User: The target is an endonuclease from Actinomycetota.

Target sequence: MAEILARDGAECIWCRRPIDVGLVEATTEHLVPRIKGGPSIIENEVAACRRCNGQRGHVTPAEWIDECERRGWEPNRTAVIAALRRLETAFAERGGMRRIRPYVASQLRRLTKHERKN

Starting minibinder sequence: SEIDRLEAIKPKSKKESLAKQAKIMKLVNAALDVLLALKAGMTPKNKKRLALIMEVHRDVKGWKDAGELTYEQFDYKMIQIYRHAKKLIKKVQ

The predicted pose of the binder on its target:
């Protein structure tokens, strides 16, 4: 947990509430859910408060970011993108994880879409 | 302190559990009422802290209503909310 908070900041990645022991407690959440093949490695781990961890379930990062924004929150899009890119680097360096590579690539494409025509 | 005395109670029945909860909630609600009365004079940082305490209060009540907390878990979380509220009151007075 301490390494994740040092990397991403001491707040929930989704709702941005500050992590505060006894008030807002952090969970170690799999960015790519375990049921989807997400590995138990630090590159796939983010800090989420109990509320967000419980409410997200197994929804994709991009879908959950859309829901967070609909709720009026400011999810840490930059940290989520960085985590997905670290996962891609892990794939290239270590091999394996073939089943989640399309998932990660798809999520990165959706999240890094920079412009929309009005 | 009254919150420390309440925390030490070990209820032996559902009736005692609910009585303990009611006393804890009376203290929590009173502390939150004091904070809301002080809100207009708070710095932006302290207003954000109050908003956080209020959100967590709603979260804990929601988890209790959904059956996701034991009596002990609910009481613990409300006692922590109370302590954070009292700390903020002391800071802003």
């Amino acid at each position: 947990m301490a390494e994740i908070l040092a990397r991403d900041g001491a707040e929930c990645i989704w709702c941005r509430r500050p992590i505060d022991v006894g008030l807002v407690e952090a969970t170690t959440e799999h960015l790519v859910p375990r049921i989807k093949g997400g590995p138990s490695i630090i590159e796939n781990e983010v800090a989420a408060c109990r509320r967000c961890n419980g409410q997200r379930g197994h929804v994709t990062p991009a879908e959950w970011i859309d829901e967070c924004e609909r709720r009026g929150w400011e999810p840490n899009r930059t940290a989520v993108i960085a985590a997905l890119r670290r996962l891609e680097t892990a794939f290239a360096e270590r091999g394996g994880m073939r089943r989640i590579r399309p998932y990660v690539a798809s999520q990165l494409r959706r999240l890094t879409k920079h412009e929309r025509k009005n | 302190s009254e919150i420390d005395r309440l925390e030490a109670i070990k209820p032996k029945s559902k009736k005692e559990s609910l009585a303990k909860q009611a006393k804890i909630m009376k203290l929590v609600n009173a502390a939150l009422d004091v904070l809301l009365a002080l809100k207009a004079g708070m710095t932006p940082k302290n207003k954000k802290r109050l908003a956080l305490i209020m959100e967590v209060h709603r979260d804990v009540k929601g988890w209790k209503d959904a059956g996701e907390l034991t009596y002990e878990q609910f009481d613990y979380k409300m006692i922590q909310i109370y302590r954070h509220a009292k700390k903020l009151i002391k800071k802003v007075q």

All structures and binding effects here are inferred by computation rather than observed.

What happens to affinity when Ile9Gln, Ser13Thr and Ile53Val enter the binder together?

Model: Predicted affinity rises, and this design becomes the parent. Loop positions 9 and 13 make no lasting target contact before or after, while position 53, in helix 3, still only grazes target Leu23. Binder His84 gains a hydrogen bond to the backbone of target Val21. Binder Arg49, Leu52 and Gln80 lose their hold on target Asp20, Val24 and Gly22, respectively. No single mutation can take the credit.

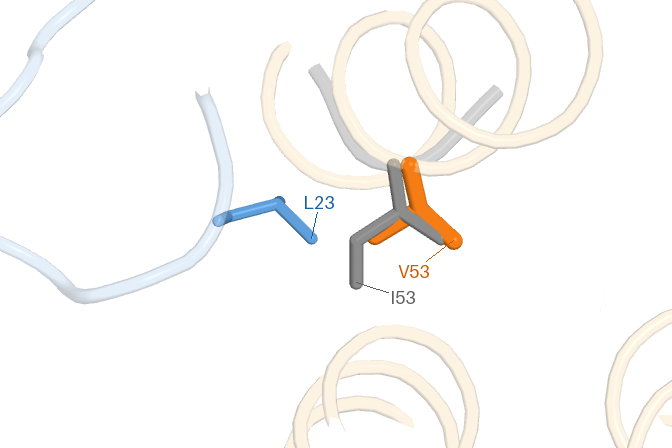
Ile53Val beside target Leu23, with the old side chain gray, the new one orange and target residues blue. Only one of the repeated predictions is pictured each time, with dashes for its possible hydrogen bonds; the description keeps to bonds found in a majority of the models.

User: Up, down or flat: binding after Glu55Asp?

Model: Up, by prediction, and the mutation is kept. In helix 3, both glutamate and aspartate form salt bridges with target Arg17 and Arg51. The contacts do not explain the gain, though the shorter side chain may give up less flexibility on binding.

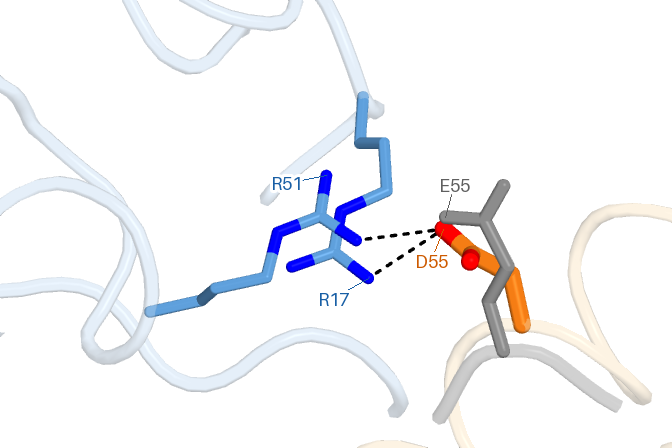
Glu55Asp with target Arg17 and Arg51.

User: How does Val53Met change binding?

Model: It erodes predicted binding, so valine stays. Methionine rests against target Leu23, which valine only brushes, and the binder regains its contacts with target Asp20 and Val24. However, the parent's links from Glu68, Lys77 and His84 to target Arg50, Glu25 and Val21, respectively, disappear. The longer side chain may nudge the binder away from these polar partners.

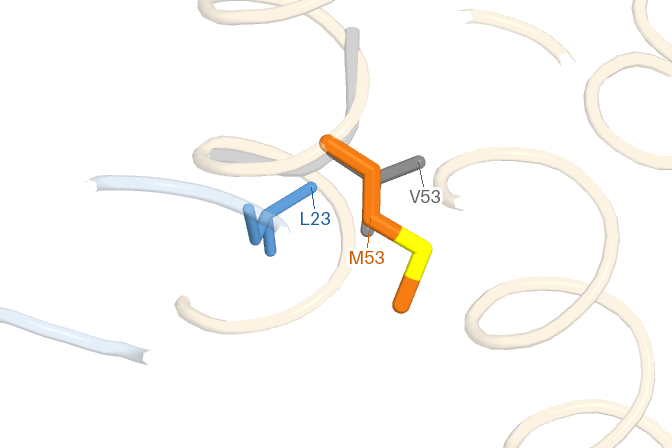
Val53Met with target Leu23.

User: Explain what Leu52Trp does to binding.

Model: It severely impairs predicted binding and is dropped. Leucine, in helix 3, nestles against target Arg17, Pro18 and Leu23. With tryptophan, the binder cannot be placed reliably, so the new contacts are unknown. The large, rigid ring probably does not fit the space.

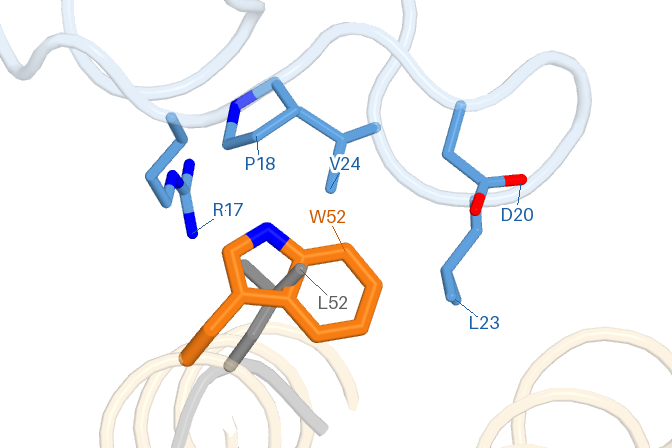
Leu52Trp with target Arg17, Pro18, Asp20, Leu23 and Val24.

User: If we make Trp63Gln, do we lose affinity?

Model: Yes, predicted affinity falls sharply, and tryptophan stays. Its ring, in helix 3, lies against target Arg50 and Arg51, whereas glutamine finds no lasting contact. Binder Glu68 also loses its backbone hydrogen bond with target Arg50, and binder Lys77 its salt bridge with target Glu25. Aromatic faces suit arginine side chains, and a small amide likely cannot supply that surface.

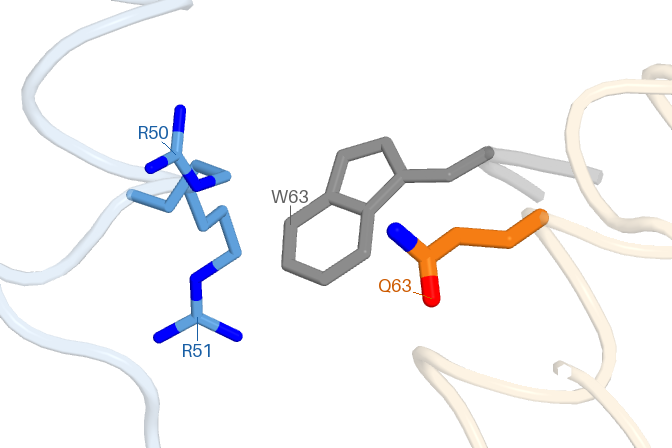
Trp63Gln with target Arg50 and Arg51.

User: Say what Lys77Arg does to the interaction.

Model: It tightens the modelled interaction and joins the parent. Lysine, in helix 4, forms a salt bridge with target Glu25 but sits near the positive charge of target Arg50. Arginine keeps the bridge, adds close packing with Glu25 and no longer shows that unfavorable approach. Its broad, flat tip may place the charge better.

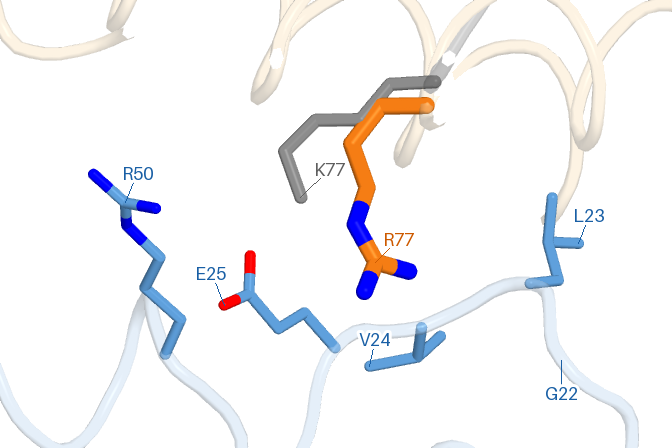
Lys77Arg with target Gly22, Leu23, Val24, Glu25 and Arg50.

User: What happens to affinity with Asp55Tyr, Val56Met and His84Leu together?

Model: Predicted affinity falls steeply, and none is kept. In the parent, Asp55 pairs with target Arg17 and Arg51, and Val56 touches target Leu23. His84, in helix 4, contacts target Val21 and Leu23 and hydrogen-bonds to the Val21 backbone. The variant has no dependable placement. Lost charge, added bulk and a missing hydrogen-bonding group could all contribute, but this step cannot separate them.

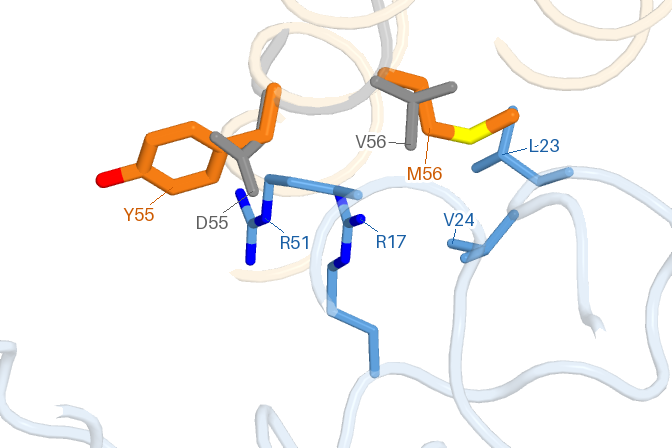
Asp55Tyr and Val56Met, laid onto the parent's pose, with target Arg17, Leu23, Val24 and Arg51.

User: Up, down or flat after Asp59Tyr?

Model: Far down, as computed, so aspartate remains. From helix 3, it forms salt bridges with target Arg17 and Arg51 and also presses against Arg51. No trustworthy binding arrangement emerges with tyrosine. Either the missing negative charge or the ring's bulk could be responsible.

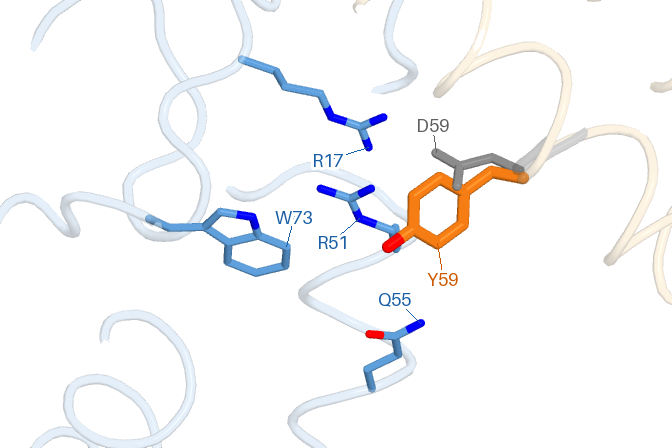
Asp59Tyr, laid onto the parent's pose, with target Arg17, Arg51, Gln55 and Trp73.

User: How does Trp63Gln change binding now that the parent carries Arg77?

Model: It again erodes predicted binding heavily and is set aside. Glutamine loses the contacts with target Arg50 and Arg51, and binder Glu68 again loses its backbone hydrogen bond. Binder Arg77 gains a hydrogen bond to the backbone of target Leu23, but that apparently cannot make up for the ring.

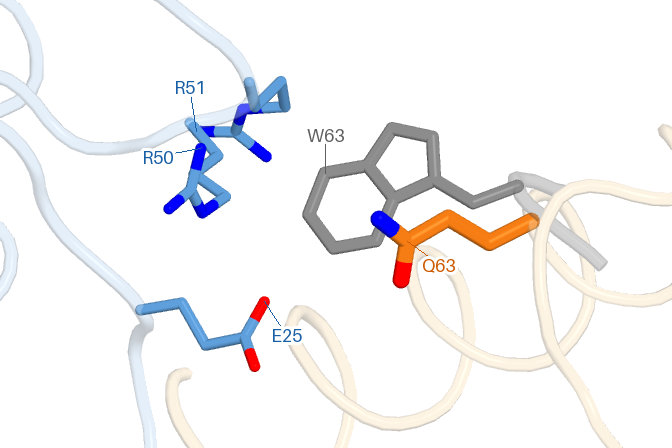
Trp63Gln with target Glu25, Arg50 and Arg51.

User: Explain what Arg77Glu does to binding.

Model: It greatly impairs predicted binding, so arginine stays. The salt bridge and packing with target Glu25 give way to two negative charges close together. With lysine workable and arginine better, this position appears to need a positive charge, despite the nearby target Arg50.

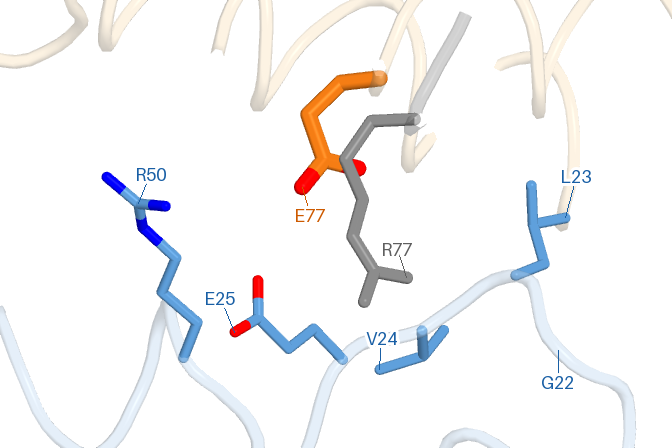
Arg77Glu with target Gly22, Leu23, Val24, Glu25 and Arg50.

User: Does Asp59Gly cost affinity?

Model: Yes, predicted affinity drops sharply, and the parent is unchanged. Glycine cannot form aspartate's salt bridges with target Arg17 and Arg51, and the binder's placement becomes uncertain. Since both a bulky and a tiny replacement fare badly, lost charge is the likeliest shared cause, although glycine may also weaken the helix.

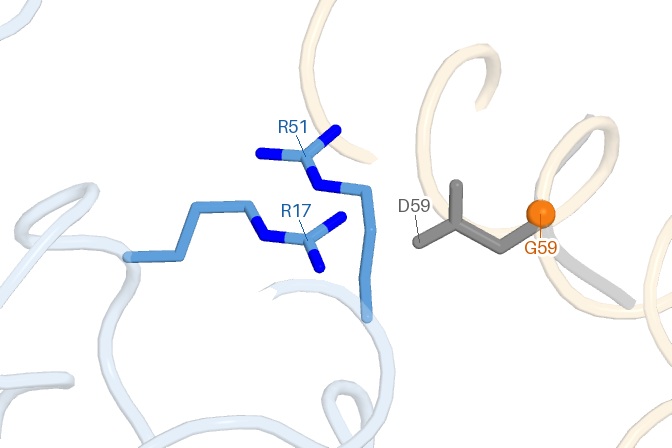
Asp59Gly, laid onto the parent's pose, with target Arg17 and Arg51.

User: Say what Val56Leu, Gln80Tyr and Ile81Leu together do to the interaction.

Model: They loosen the modelled interaction greatly, and none is carried forward. The binder docks differently, with position 56 trading target Leu23 for Ser40. In helix 4, Gln80 only skims target Gly22 and Leu23, whereas Tyr80 hydrogen-bonds to the backbone of target Ile42. Position 81 loses its faint touch on target Leu23. The new contacts belong to a poorer arrangement, and the blame cannot be divided.

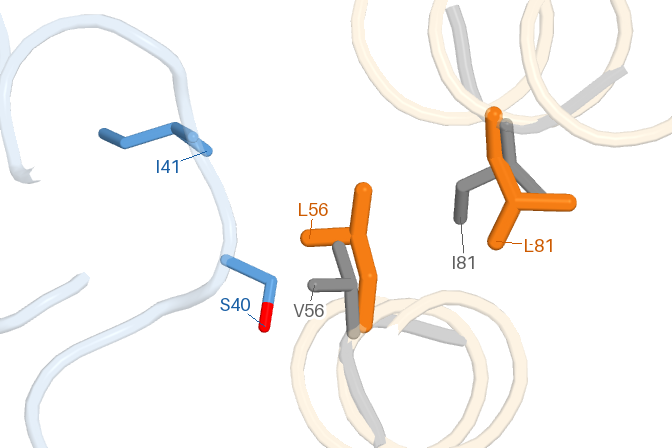
Val56Leu and Ile81Leu, with the parent laid onto the variant's pose, beside target Ser40 and Ile41.

User: What happens to affinity with Val56Met alone?

Model: Predicted affinity falls a long way, so valine stays. The binder again shifts, and this helix 3 position meets target Ile41 instead of Leu23. Being nonpolar is apparently not enough, and methionine may be too long for valine's niche. It could account for the poor result alongside Asp55Tyr and His84Leu, whose own effects remain unknown.

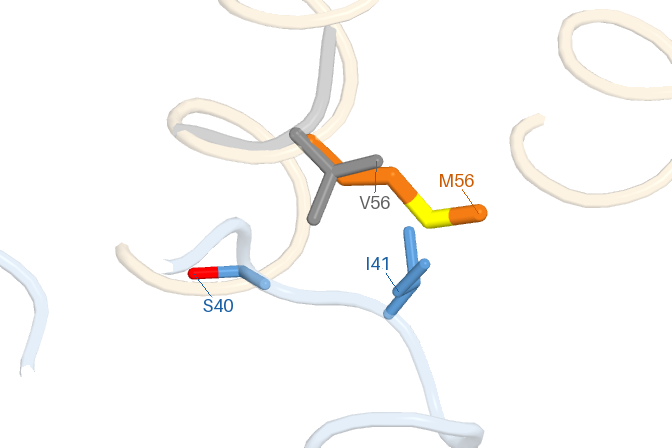
Val56Met, with the parent laid onto the variant's pose, beside target Ser40 and Ile41.

User: Up, down or flat after Gln80Gly?

Model: Down, by prediction, and glutamine is retained. Its light touch on target Gly22 and Leu23 shrinks to Gly22 alone. Binder Arg49 regains its salt bridge with target Asp20, and binder Tyr76 gains a hydrogen bond and packing with target Glu25, but binder Arg77 loses its own packing there. These mixed changes do not clearly explain the decline; glycine may make helix 4 less stable.

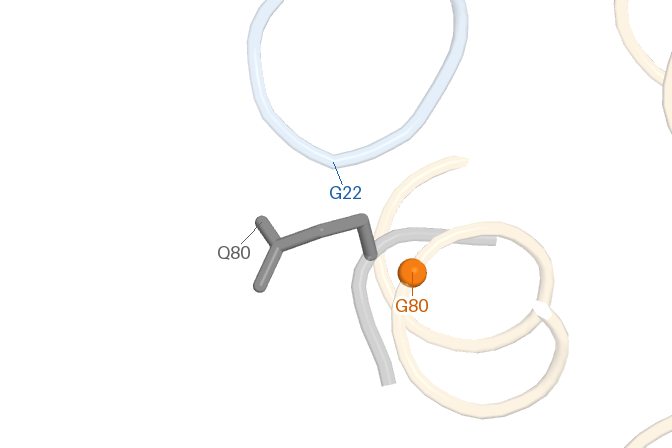
Gln80Gly with target Gly22.

User: How does Val56Asn change binding?

Model: It strongly erodes predicted binding and is discarded. In an altered docking arrangement, asparagine sits against target Ser40 and hydrogen-bonds to its backbone, abandoning Leu23. Asparagine is close to valine in size but polar. Taken with the methionine and leucine variants, this suggests the site needs both compactness and nonpolar character.

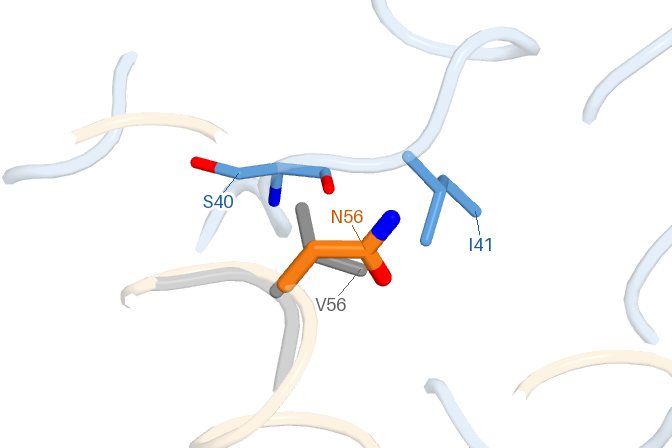
Val56Asn, with the parent laid onto the variant's pose, beside target Ser40 and Ile41.

User: Explain what Leu69Met does to binding.

Model: It leaves predicted binding about the same, and the parent keeps leucine. Both side chains only brush target Arg50 from a binder loop, so exchanging one nonpolar residue for another probably matters little here.

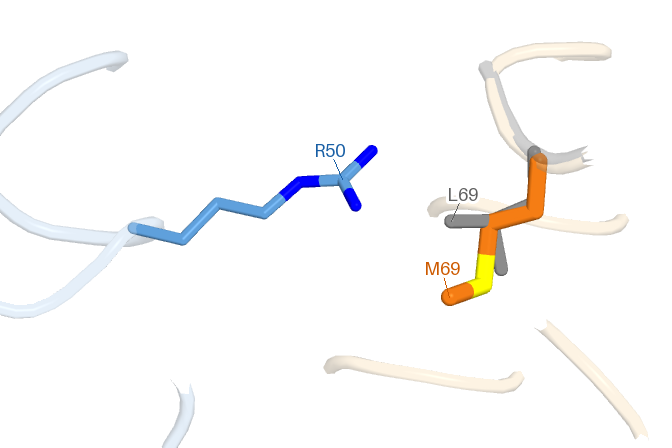
Leu69Met with target Arg50.

User: Which design is best overall, and what does this target want from a binder?

Model: The best carries Ile9Gln, Ser13Thr, Ile53Val, Glu55Asp and Lys77Arg. It is predicted to bind far better than the starting design, with a confidently modelled interface.

Final sequence: SEIDRLEAQKPKTKKESLAKQAKIMKLVNAALDVLLALKAGMTPKNKKRLALVMDVHRDVKGWKDAGELTYEQFDYRMIQIYRHAKKLIKKVQ

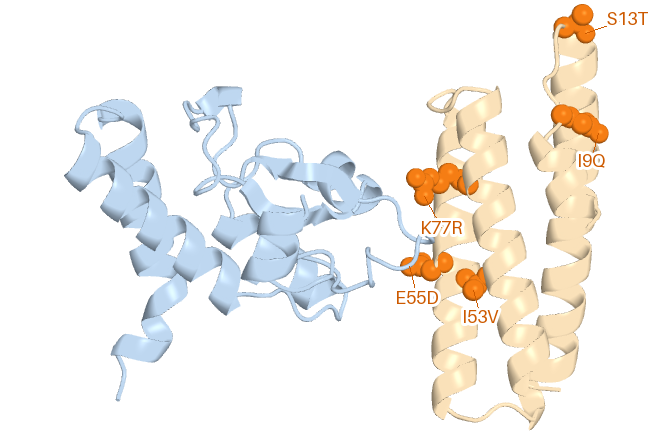
The whole final complex, with the target pale blue, the binder pale orange and side chains that differ from the start as orange spheres.

The predictions favor a helix 3 that meets the target's arginines with negative charge and an aromatic face. Binder Asp55 and Asp59 pair with target Arg17 and Arg51, with aspartate preferred over glutamate at 55, while binder Trp63 covers target Arg50 and Arg51. Just beyond, binder Glu68 adds a backbone hydrogen bond with target Arg50.

Around target Leu23, they favor nonpolar side chains of modest size: leucine at binder position 52, compact valine at 56, and valine over methionine at 53. On helix 4, they favor a positive charge at 77, preferably arginine, facing target Glu25. Binder His84 contributes packing and a hydrogen bond to the target Val21 backbone, though it is never changed alone.

The predictions argue against removing the charge at 59 or the ring at 63, a bulky ring at 52, a longer or polar residue at 56, an acid at 77 and glycine at 80. New contacts are no guarantee of better predicted binding, especially when they displace existing ones or draw the binder toward target Ser40 and Ile41.